# Nanobody design review: a DUF2442 domain-containing protein

The target is a DUF2442 domain-containing protein from Mycobacteriales.

Target sequence: MSDSDVVRIEPRGGTVLRIEHRSGLIHDTDFSYLLRDNPPDSVFADFTAETIQAAELVHGTVAWHRPEGLVDLANHVIEEHAEVNECVGSCGWEPGDTVVIRPASEEP

Starting nanobody, numbered sequentially rather than by an antibody scheme: QLQLVESGGGLVQAGGSMRLSCAASRNIRRYWMGWHRQAPGKQRELVAKIEGPFTFYADSVKGRFTISRDNTKNTVYLQMNSLKVEDTAVYYCAAFDVDTGEYYWGQGTQVTVSS

Modelled complex:
Amino acid sequence: MSDSDVVRIEPRGGTVLRIEHRSGLIHDTDFSYLLRDNPPDSVFADFTAETIQAAELVHGTVAWHRPEGLVDLANHVIEEHAEVNECVGSCGWEPGDTVVIRPASEEP
Amino acid sequence: QLQLVESGGGLVQAGGSMRLSCAASRNIRRYWMGWHRQAPGKQRELVAKIEGPFTFYADSVKGRFTISRDNTKNTVYLQMNSLKVEDTAVYYCAAFDVDTGEYYWGQGTQVTVSS
Repeated sequence: MSDSDVVRIEPRGGTVLRIEHRSGLIHDTDFSYLLRDNPPDSVFADFTAETIQAAELVHGTVAWHRPEGLVDLANHVIEEHAEVNECVGSCGWEPGDTVVIRPASEEP
Repeated sequence: QLQLVESGGGLVQAGGSMRLSCAASRNIRRYWMGWHRQAPGKQRELVAKIEGPFTFYADSVKGRFTISRDNTKNTVYLQMNSLKVEDTAVYYCAAFDVDTGEYYWGQGTQVTVSS
């Protein structure tokens, strides 16, 4: 019901997902950093590009079903960073995190 | 060294709610924070975890438990709703230092869910 809820996910190949929010924001987010040097205990330790492309929409979030449970992403955090908002640390992402969020190429 | 102190545990009836807190002795912004639990006679299991903007929940608690953190208070929470007798366990706060590969653990807090 939130404007930040994800309403559509479109795999774009590789590590990129196009994400559309109820607010009408559409962006491409590159999740390549999830595949780098994860320690064995990370929930991402066995992620691949194919895992990323298999993302599902679960209760307004981008989610991945794993053998041990469910991994999801805070959708309002994505929307804030996609609008080039400065994060002061309340969301868990830091300025300079490797997640690349940009408007879809079809939007000026 | 990072110290973690859990609180908030106790006795609760099935169907009830409880919130656990984990106070850290220093800034937790760069740690992966989580909750584990150990029921009598069982191995310790991961319940929920925060890795940056991502959260993880074991299937047994998804939809009932919520992990969160307040970096300004160096505190991690576990909100537990719709509690079941099977949730009875000692709950441990854990922090993983991604730079050194070291884990830090709290002493645990007992949660007992009665029918």

Every structure and outcome here reflects how a prediction model sees the interface, and none comes from an experiment.

## 1. Trp32Ser + Phe56Met

Trp32Ser + Phe56Met is predicted to bind worse than the starting design, which remains the template, the best design so far. In the template, CDR1 Trp32 rests against target Pro39 and Ser42, while CDR2 Phe56 lies on target Val43, Glu68 and Gly69. The variant cannot be placed reliably, so its contacts are unknown. Removing both aromatic side chains probably costs buried surface, but their effects cannot be separated.

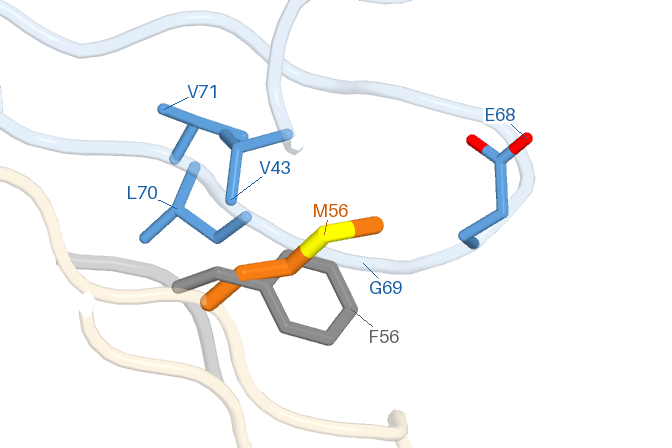
Phe56Met beside target Val43, Glu68 and Gly69, with the old side chain in gray, the new one in orange and target residues in blue. Throughout, dashed lines are the polar contacts of just the one model drawn; the description keeps to bonds found in a majority of the models.

## 2. Gly52Gln + Tyr103Lys

Gly52Gln + Tyr103Lys gives a predicted loss. The template's Gly52, in CDR2, only grazes target Cys91, whereas its Tyr103, in CDR3, lies against target Asp41 and hydrogen-bonds to it. Lysine could in principle pair with that aspartate, but there is no dependable model of the variant complex. Crowding by glutamine or loss of the tyrosine ring could be responsible.

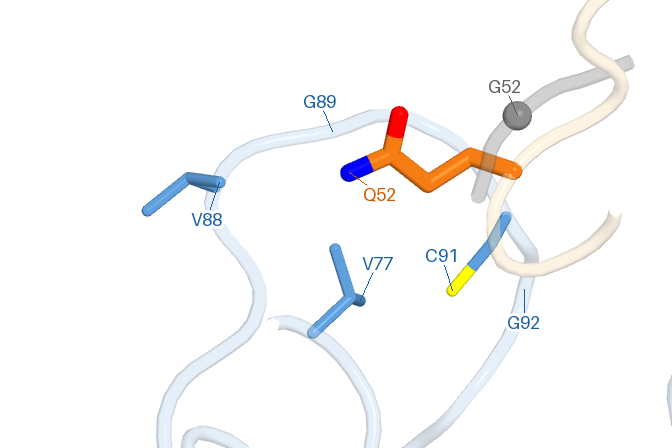
Gly52Gln with target Val77, Val88 and Cys91.

## 3. Phe56Tyr

With Phe56Tyr, predicted affinity is lower. The mutation adds only a hydroxyl to the ring that meets target Val43, Glu68 and Gly69, yet the binding geometry becomes uncertain. This suggests a site that is particular about the shape and nonpolar character of phenylalanine.

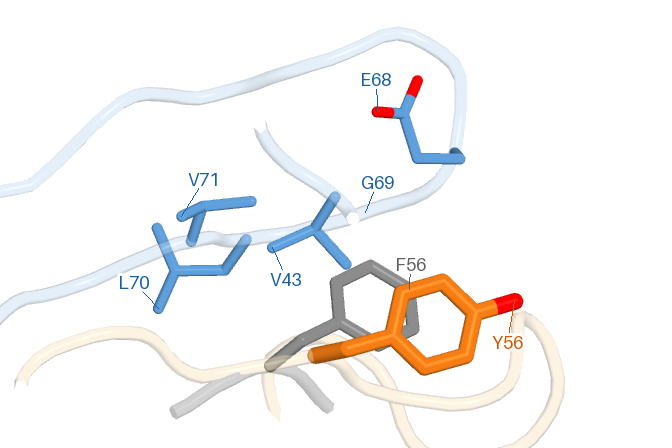
Phe56Tyr with target Val43 and the stretch from Glu68 to Val71.

## 4. Arg30Gly + Pro53Gly

Arg30Gly + Pro53Gly is predicted to weaken binding. In the template, CDR1 Arg30 has no consistent partner. CDR2 Pro53 sits against target Leu73 and Val77 and shares a backbone hydrogen bond with target Ala74. Glycines may make these loops more costly to order, but the variant's placement is too doubtful to show this, and neither mutation can be singled out.

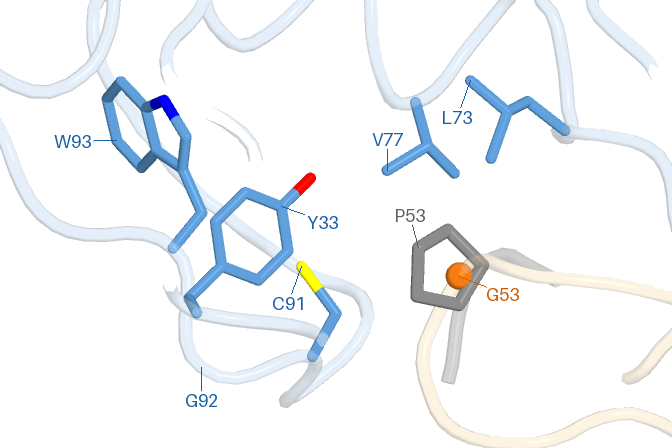
Pro53Gly with target Leu73, Val77 and Cys91.

## 5. Phe54His

Phe54His brings a predicted loss. The template's Phe54, in CDR2, nestles among target Phe31, Tyr33, Leu34, Phe44, Trp64, Val71 and Leu73, a pocket of aromatic and aliphatic side chains. No trustworthy arrangement emerges for histidine. Its ring is smaller and more polar, so it likely fills the pocket less well and pays a price for shedding water.

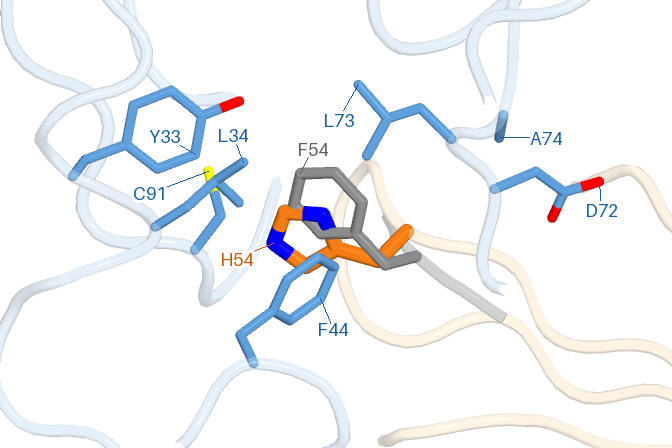
Phe54His among target Tyr33, Leu34, Phe44 and Leu73.

## 6. Pro53Ala + Thr100Ile

The variant carrying Pro53Ala + Thr100Ile is predicted to bind worse. Alanine removes the proline ring that touches target Leu73 and Val77, while the template's Thr100, in CDR3, makes no lasting contact with the target. The new interface is unresolved. It is tempting to blame the contacting position, but a residue outside the interface can still alter a loop's shape, so the cause stays open.

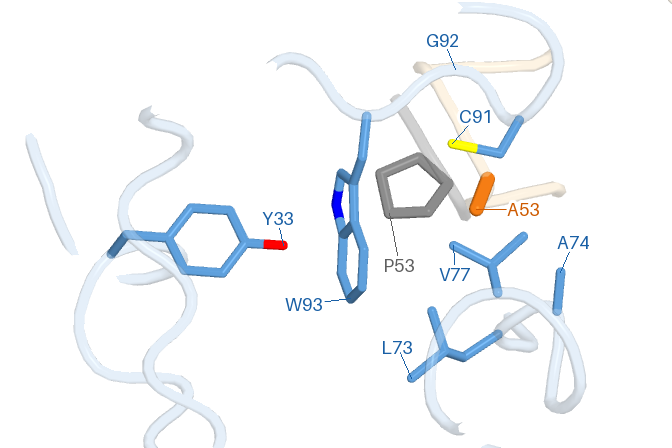
Pro53Ala laid onto the template's pose, near target Leu73, Ala74 and Val77.

## 7. Pro53Met

Predicted affinity is lower with Pro53Met. A long, flexible side chain replaces the compact ring beside target Leu73 and Val77, and the model no longer settles on a binding mode. Methionine is hydrophobic enough for these neighbors, but it may be too large to let the backbone keep its hydrogen bond to target Ala74.

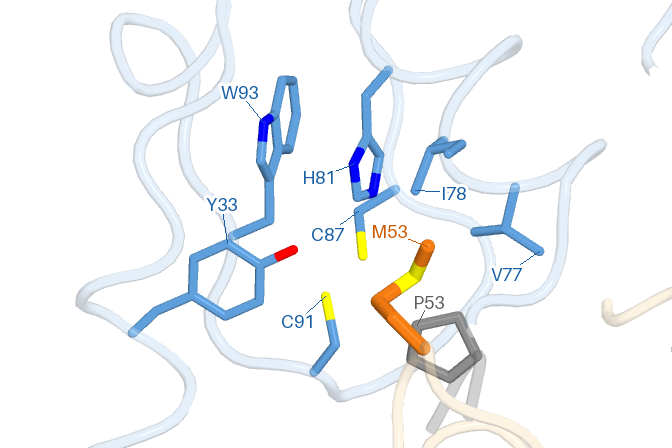
Pro53Met with target Tyr33, Val77, Cys91 and Trp93.

## 8. Phe56Tyr + Tyr57His

Phe56Tyr + Tyr57His, both in CDR2, is predicted to weaken binding. In the template, Phe56 covers target Val43, Glu68 and Gly69, and Tyr57 pairs its backbone with that of target Leu70. Histidine could keep such a bond, although the variant's contacts cannot be read with confidence. Phe56Tyr is already unfavorable alone, so the result shows only that Tyr57His does not rescue it.

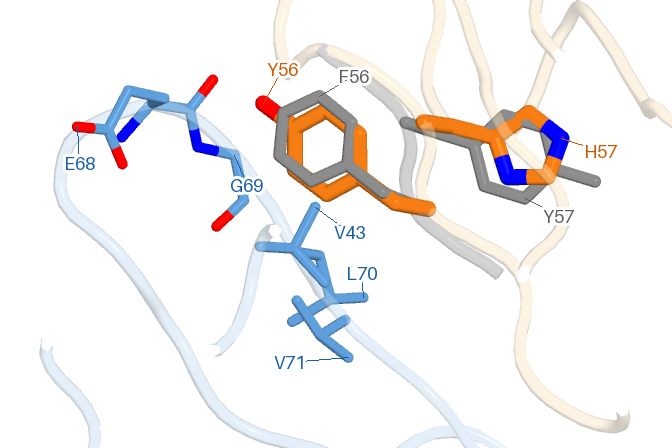
Phe56Tyr + Tyr57His overlaid on the template's pose, with target Val43, Glu68, Gly69 and Leu70.

## 9. Phe54Leu

Phe54Leu is predicted to bind worse. Leucine preserves the hydrophobic character of the residue facing target Leu34, Phe44, Trp64 and their neighbors, but still yields no convincing complex. Taken with Phe54His, this suggests that neither a ring nor a nonpolar surface is sufficient alone, and that the pocket prefers both at the size of phenylalanine.

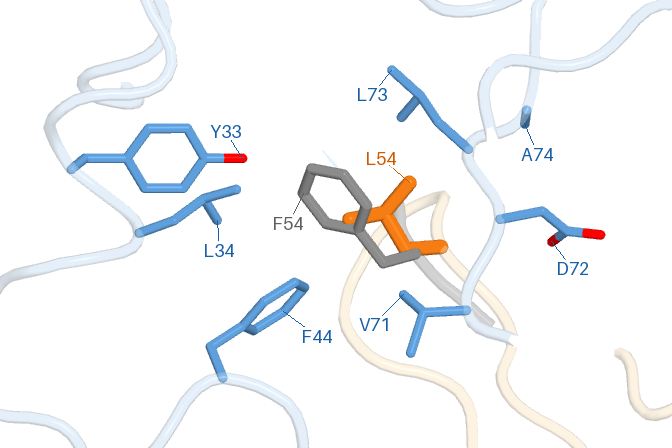
Phe54Leu placed on the template's pose, among target Tyr33, Leu34, Phe44 and Leu73.

## 10. Glu51Leu + Thr55Ile

Glu51Leu + Thr55Ile, both in CDR2, produces a predicted loss. The template's Glu51 lies along target Ser42, Val43 and Phe44, hydrogen-bonding to Ser42 and the backbone of Val43. Its Thr55 bonds to target Asp72 through both backbone and side chain. Where the variant sits is unclear. Nonpolar replacements plausibly suit these polar partners poorly, though the share of each mutation is unknown.

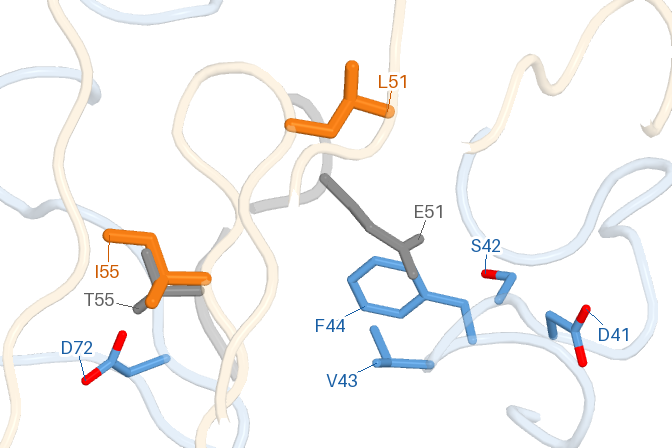
Glu51Leu + Thr55Ile laid onto the template's pose, with target Ser42, Val43, Phe44 and Asp72.

## 11. Trp32Gln

For Trp32Gln, predicted affinity is lower. The template's tryptophan offers a broad face to target Pro39 and Ser42, and no reliable contacts can be assigned to glutamine. Proline rings often stack well on aromatic side chains, so losing that surface is a reasonable explanation, and one consistent with the earlier variant containing Trp32Ser.

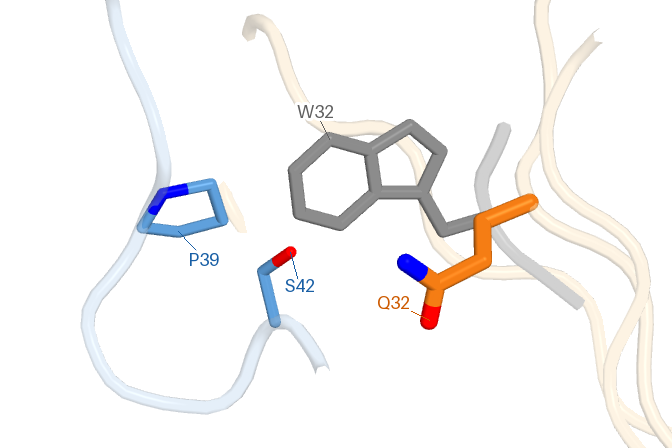
Trp32Gln beside target Pro39 and Ser42.

## 12. Thr55Glu

Thr55Glu is predicted to weaken binding. Threonine hydrogen-bonds to target Asp72, and the mutation puts a longer, negatively charged side chain at that spot. Repulsion between the carboxylates is a likely cause, although the modelled complex is too uncertain to confirm it.

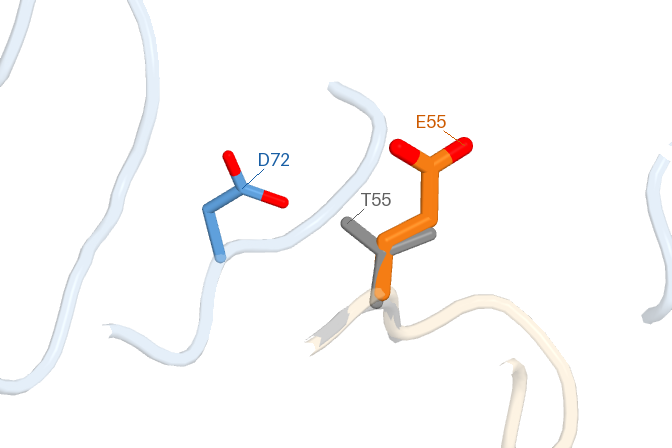
Thr55Glu overlaid on the template's pose, next to target Asp72.

## 13. Thr55Ser

Thr55Ser gives a predicted gain, and this variant becomes the template. Serine keeps the backbone hydrogen bond with target Asp72 but lacks the side-chain bond that threonine makes. Elsewhere, binder Lys49 comes into contact with target Val43.

The side-chain bond therefore seems dispensable, and its absence alone is unlikely to explain the isoleucine and glutamate variants. A smaller, uncharged residue may simply let CDR2 settle more comfortably against the target.

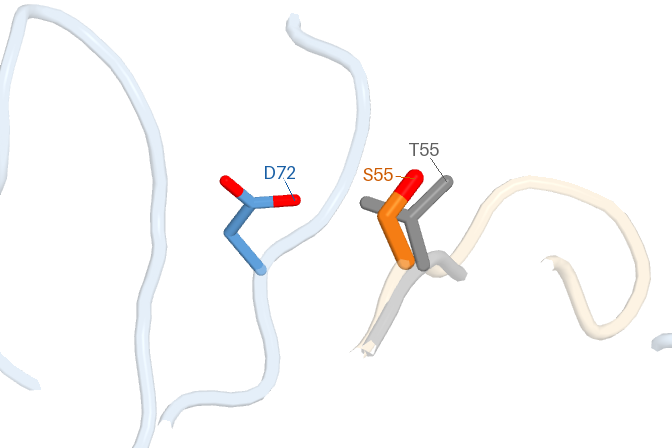
Thr55Ser next to target Asp72.

## 14. Tyr31Gly + Pro53Ala

Tyr31Gly + Pro53Ala is predicted to bind far better, and both mutations join Thr55Ser in the template. Binder position 31, in CDR1, has no consistent target contact before or after. Ala53 retains the backbone bond to target Ala74 and the contact with Val77, while giving up proline's contacts with target Leu73 and Cys91.

The rest of the interface shifts too. Binder Trp32 gains a hydrogen bond to the backbone of target Pro40, binder Glu51 reaches target Pro39, and binder Phe56 reaches target Val71. Packing is lost between binder Trp32 and target Ser42, and between binder Tyr103 and target Asp41.

The smaller residues may allow the loops to reseat, but neither mutation earns the credit alone. Pro53Ala is also part of the predicted loss in variant 6, with a different partner mutation and without Ser55.

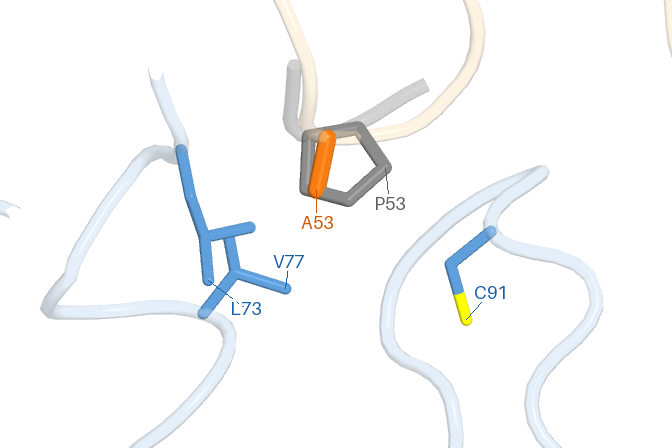
Pro53Ala with target Leu73, Val77 and Cys91.

## 15. Phe54Arg + Tyr103Ser

Phe54Arg + Tyr103Ser causes a large predicted loss against the new template. There, Phe54 is enclosed by target Phe31, Leu34, Phe44, Trp64, Val71 and Leu73, and Tyr103 hydrogen-bonds to target Asp41. The variant has no well-defined position on the target. Burying a charge in that pocket should be costly, in keeping with the other Phe54 replacements, but serine may also fall short of Asp41, so both mutations could contribute.

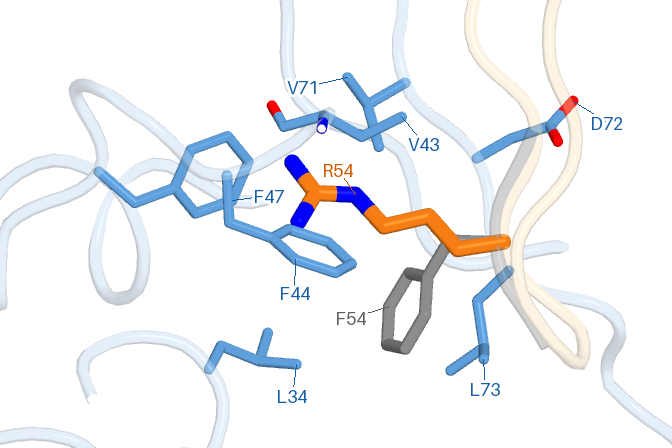
Phe54Arg placed on the template's pose, among target Leu34, Phe44, Val71 and Leu73.

## 16. Phe56Met

With Phe56Met alone, predicted affinity is lower. Methionine keeps the contacts with target Val43, Glu68 and Val71 but loses Gly69. The backbone hydrogen bond between binder framework residue Asp59 and target Glu68 also disappears. A flexible chain may support this stretch of the target less well than a flat ring. Together with Phe56Tyr, this points to a preference for an unmodified phenyl group.

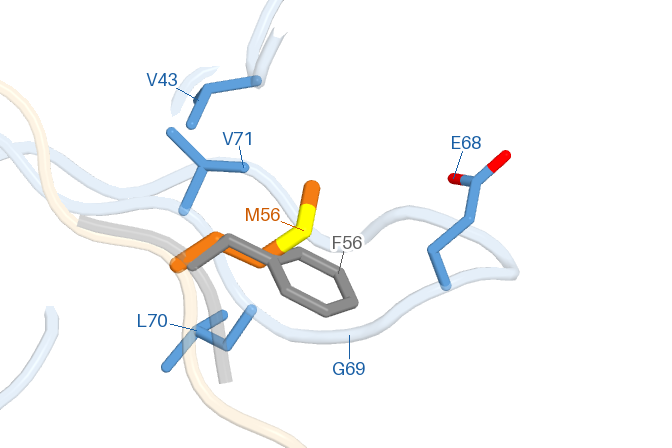
Phe56Met with target Val43, Glu68, Gly69 and Val71.

## 17. Val98Phe

Val98Phe leaves predicted affinity essentially unchanged, and the template keeps valine. This CDR3 residue touches target Pro39, and phenylalanine extends the contact to Ser42. Binder Trp32 trades its hydrogen bond to target Pro40 for bonds to the backbone and side chain of target Asp41, which binder Phe96 now also touches. Meanwhile, binder Glu51 loses target Pro39, and binder Phe56 loses target Val43. The new contacts appear to offset the lost ones without adding to them.

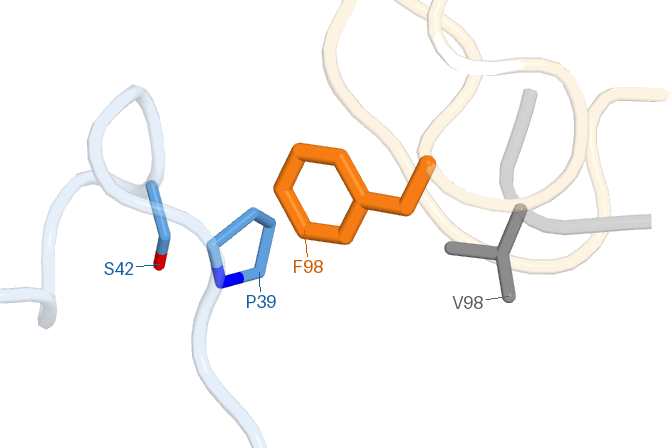
Val98Phe beside target Pro39 and Ser42.

## 18. Glu51Asp

Glu51Asp is predicted to weaken binding greatly and is not carried forward. The template's Glu51 runs along target Pro39, Ser42, Val43 and Phe44, with hydrogen bonds to Ser42 and the Val43 backbone. Aspartate has the same charge and is just one methylene shorter, yet the model cannot place the variant with any certainty. The likely lesson is that the carboxylate needs glutamate's full reach to meet this loop.

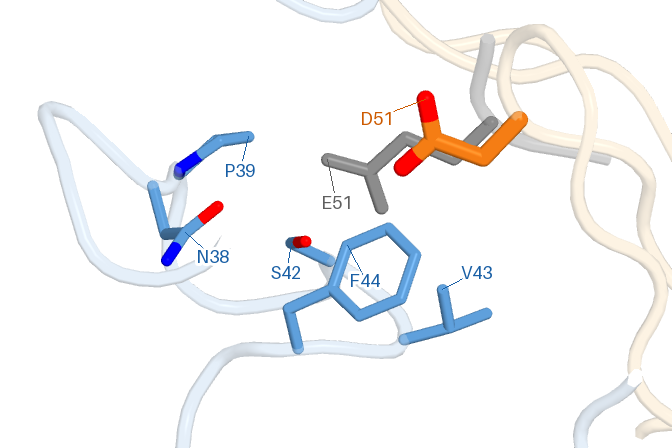
Glu51Asp with target Pro39, Ser42, Val43 and Phe44.

## The final design

The best design is variant 14, which carries Tyr31Gly + Pro53Ala + Thr55Ser. It is predicted to bind far better than the starting nanobody, with moderate confidence in the modelled interface.

Final sequence: QLQLVESGGGLVQAGGSMRLSCAASRNIRRGWMGWHRQAPGKQRELVAKIEGAFSFYADSVKGRFTISRDNTKNTVYLQMNSLKVEDTAVYYCAAFDVDTGEYYWGQGTQVTVSS

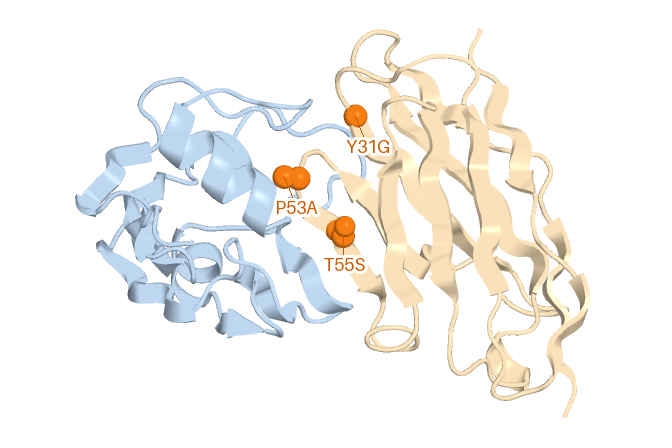
The final complex, with the target in pale blue, the binder in pale orange and the side chains that differ from the start as orange spheres.

## What this target wants from a binder

The predictions favor an interface built around CDR2. Binder Ala53, Ser55, Tyr57 and framework Asp59 pair their backbones with target Ala74, Asp72, Leu70 and Glu68, respectively, like a neighboring antiparallel strand. From this stretch, binder Phe54 fills the hydrophobic pocket and Phe56 covers the patch around target Val43 and Gly69. Phenylalanine is preferred over every replacement tried at both positions.

Small residues are favored alongside these rings: serine at binder position 55, and alanine at 53 when accompanied by Gly31 and Ser55. The target loop from Pro39 to Phe44 appears to want a full-length glutamate at binder position 51 and a broad aromatic residue at 32. Binder Lys49 and Tyr103 add hydrogen bonds to target Asp41, although neither is tested in isolation.

The predictions argue against shortening Glu51, putting polar or smaller residues in place of Phe54 or Trp32, placing a long side chain at 53, or setting an acid at 55 opposite target Asp72. Extra bulk at binder position 98 is tolerated, but brings no predicted gain.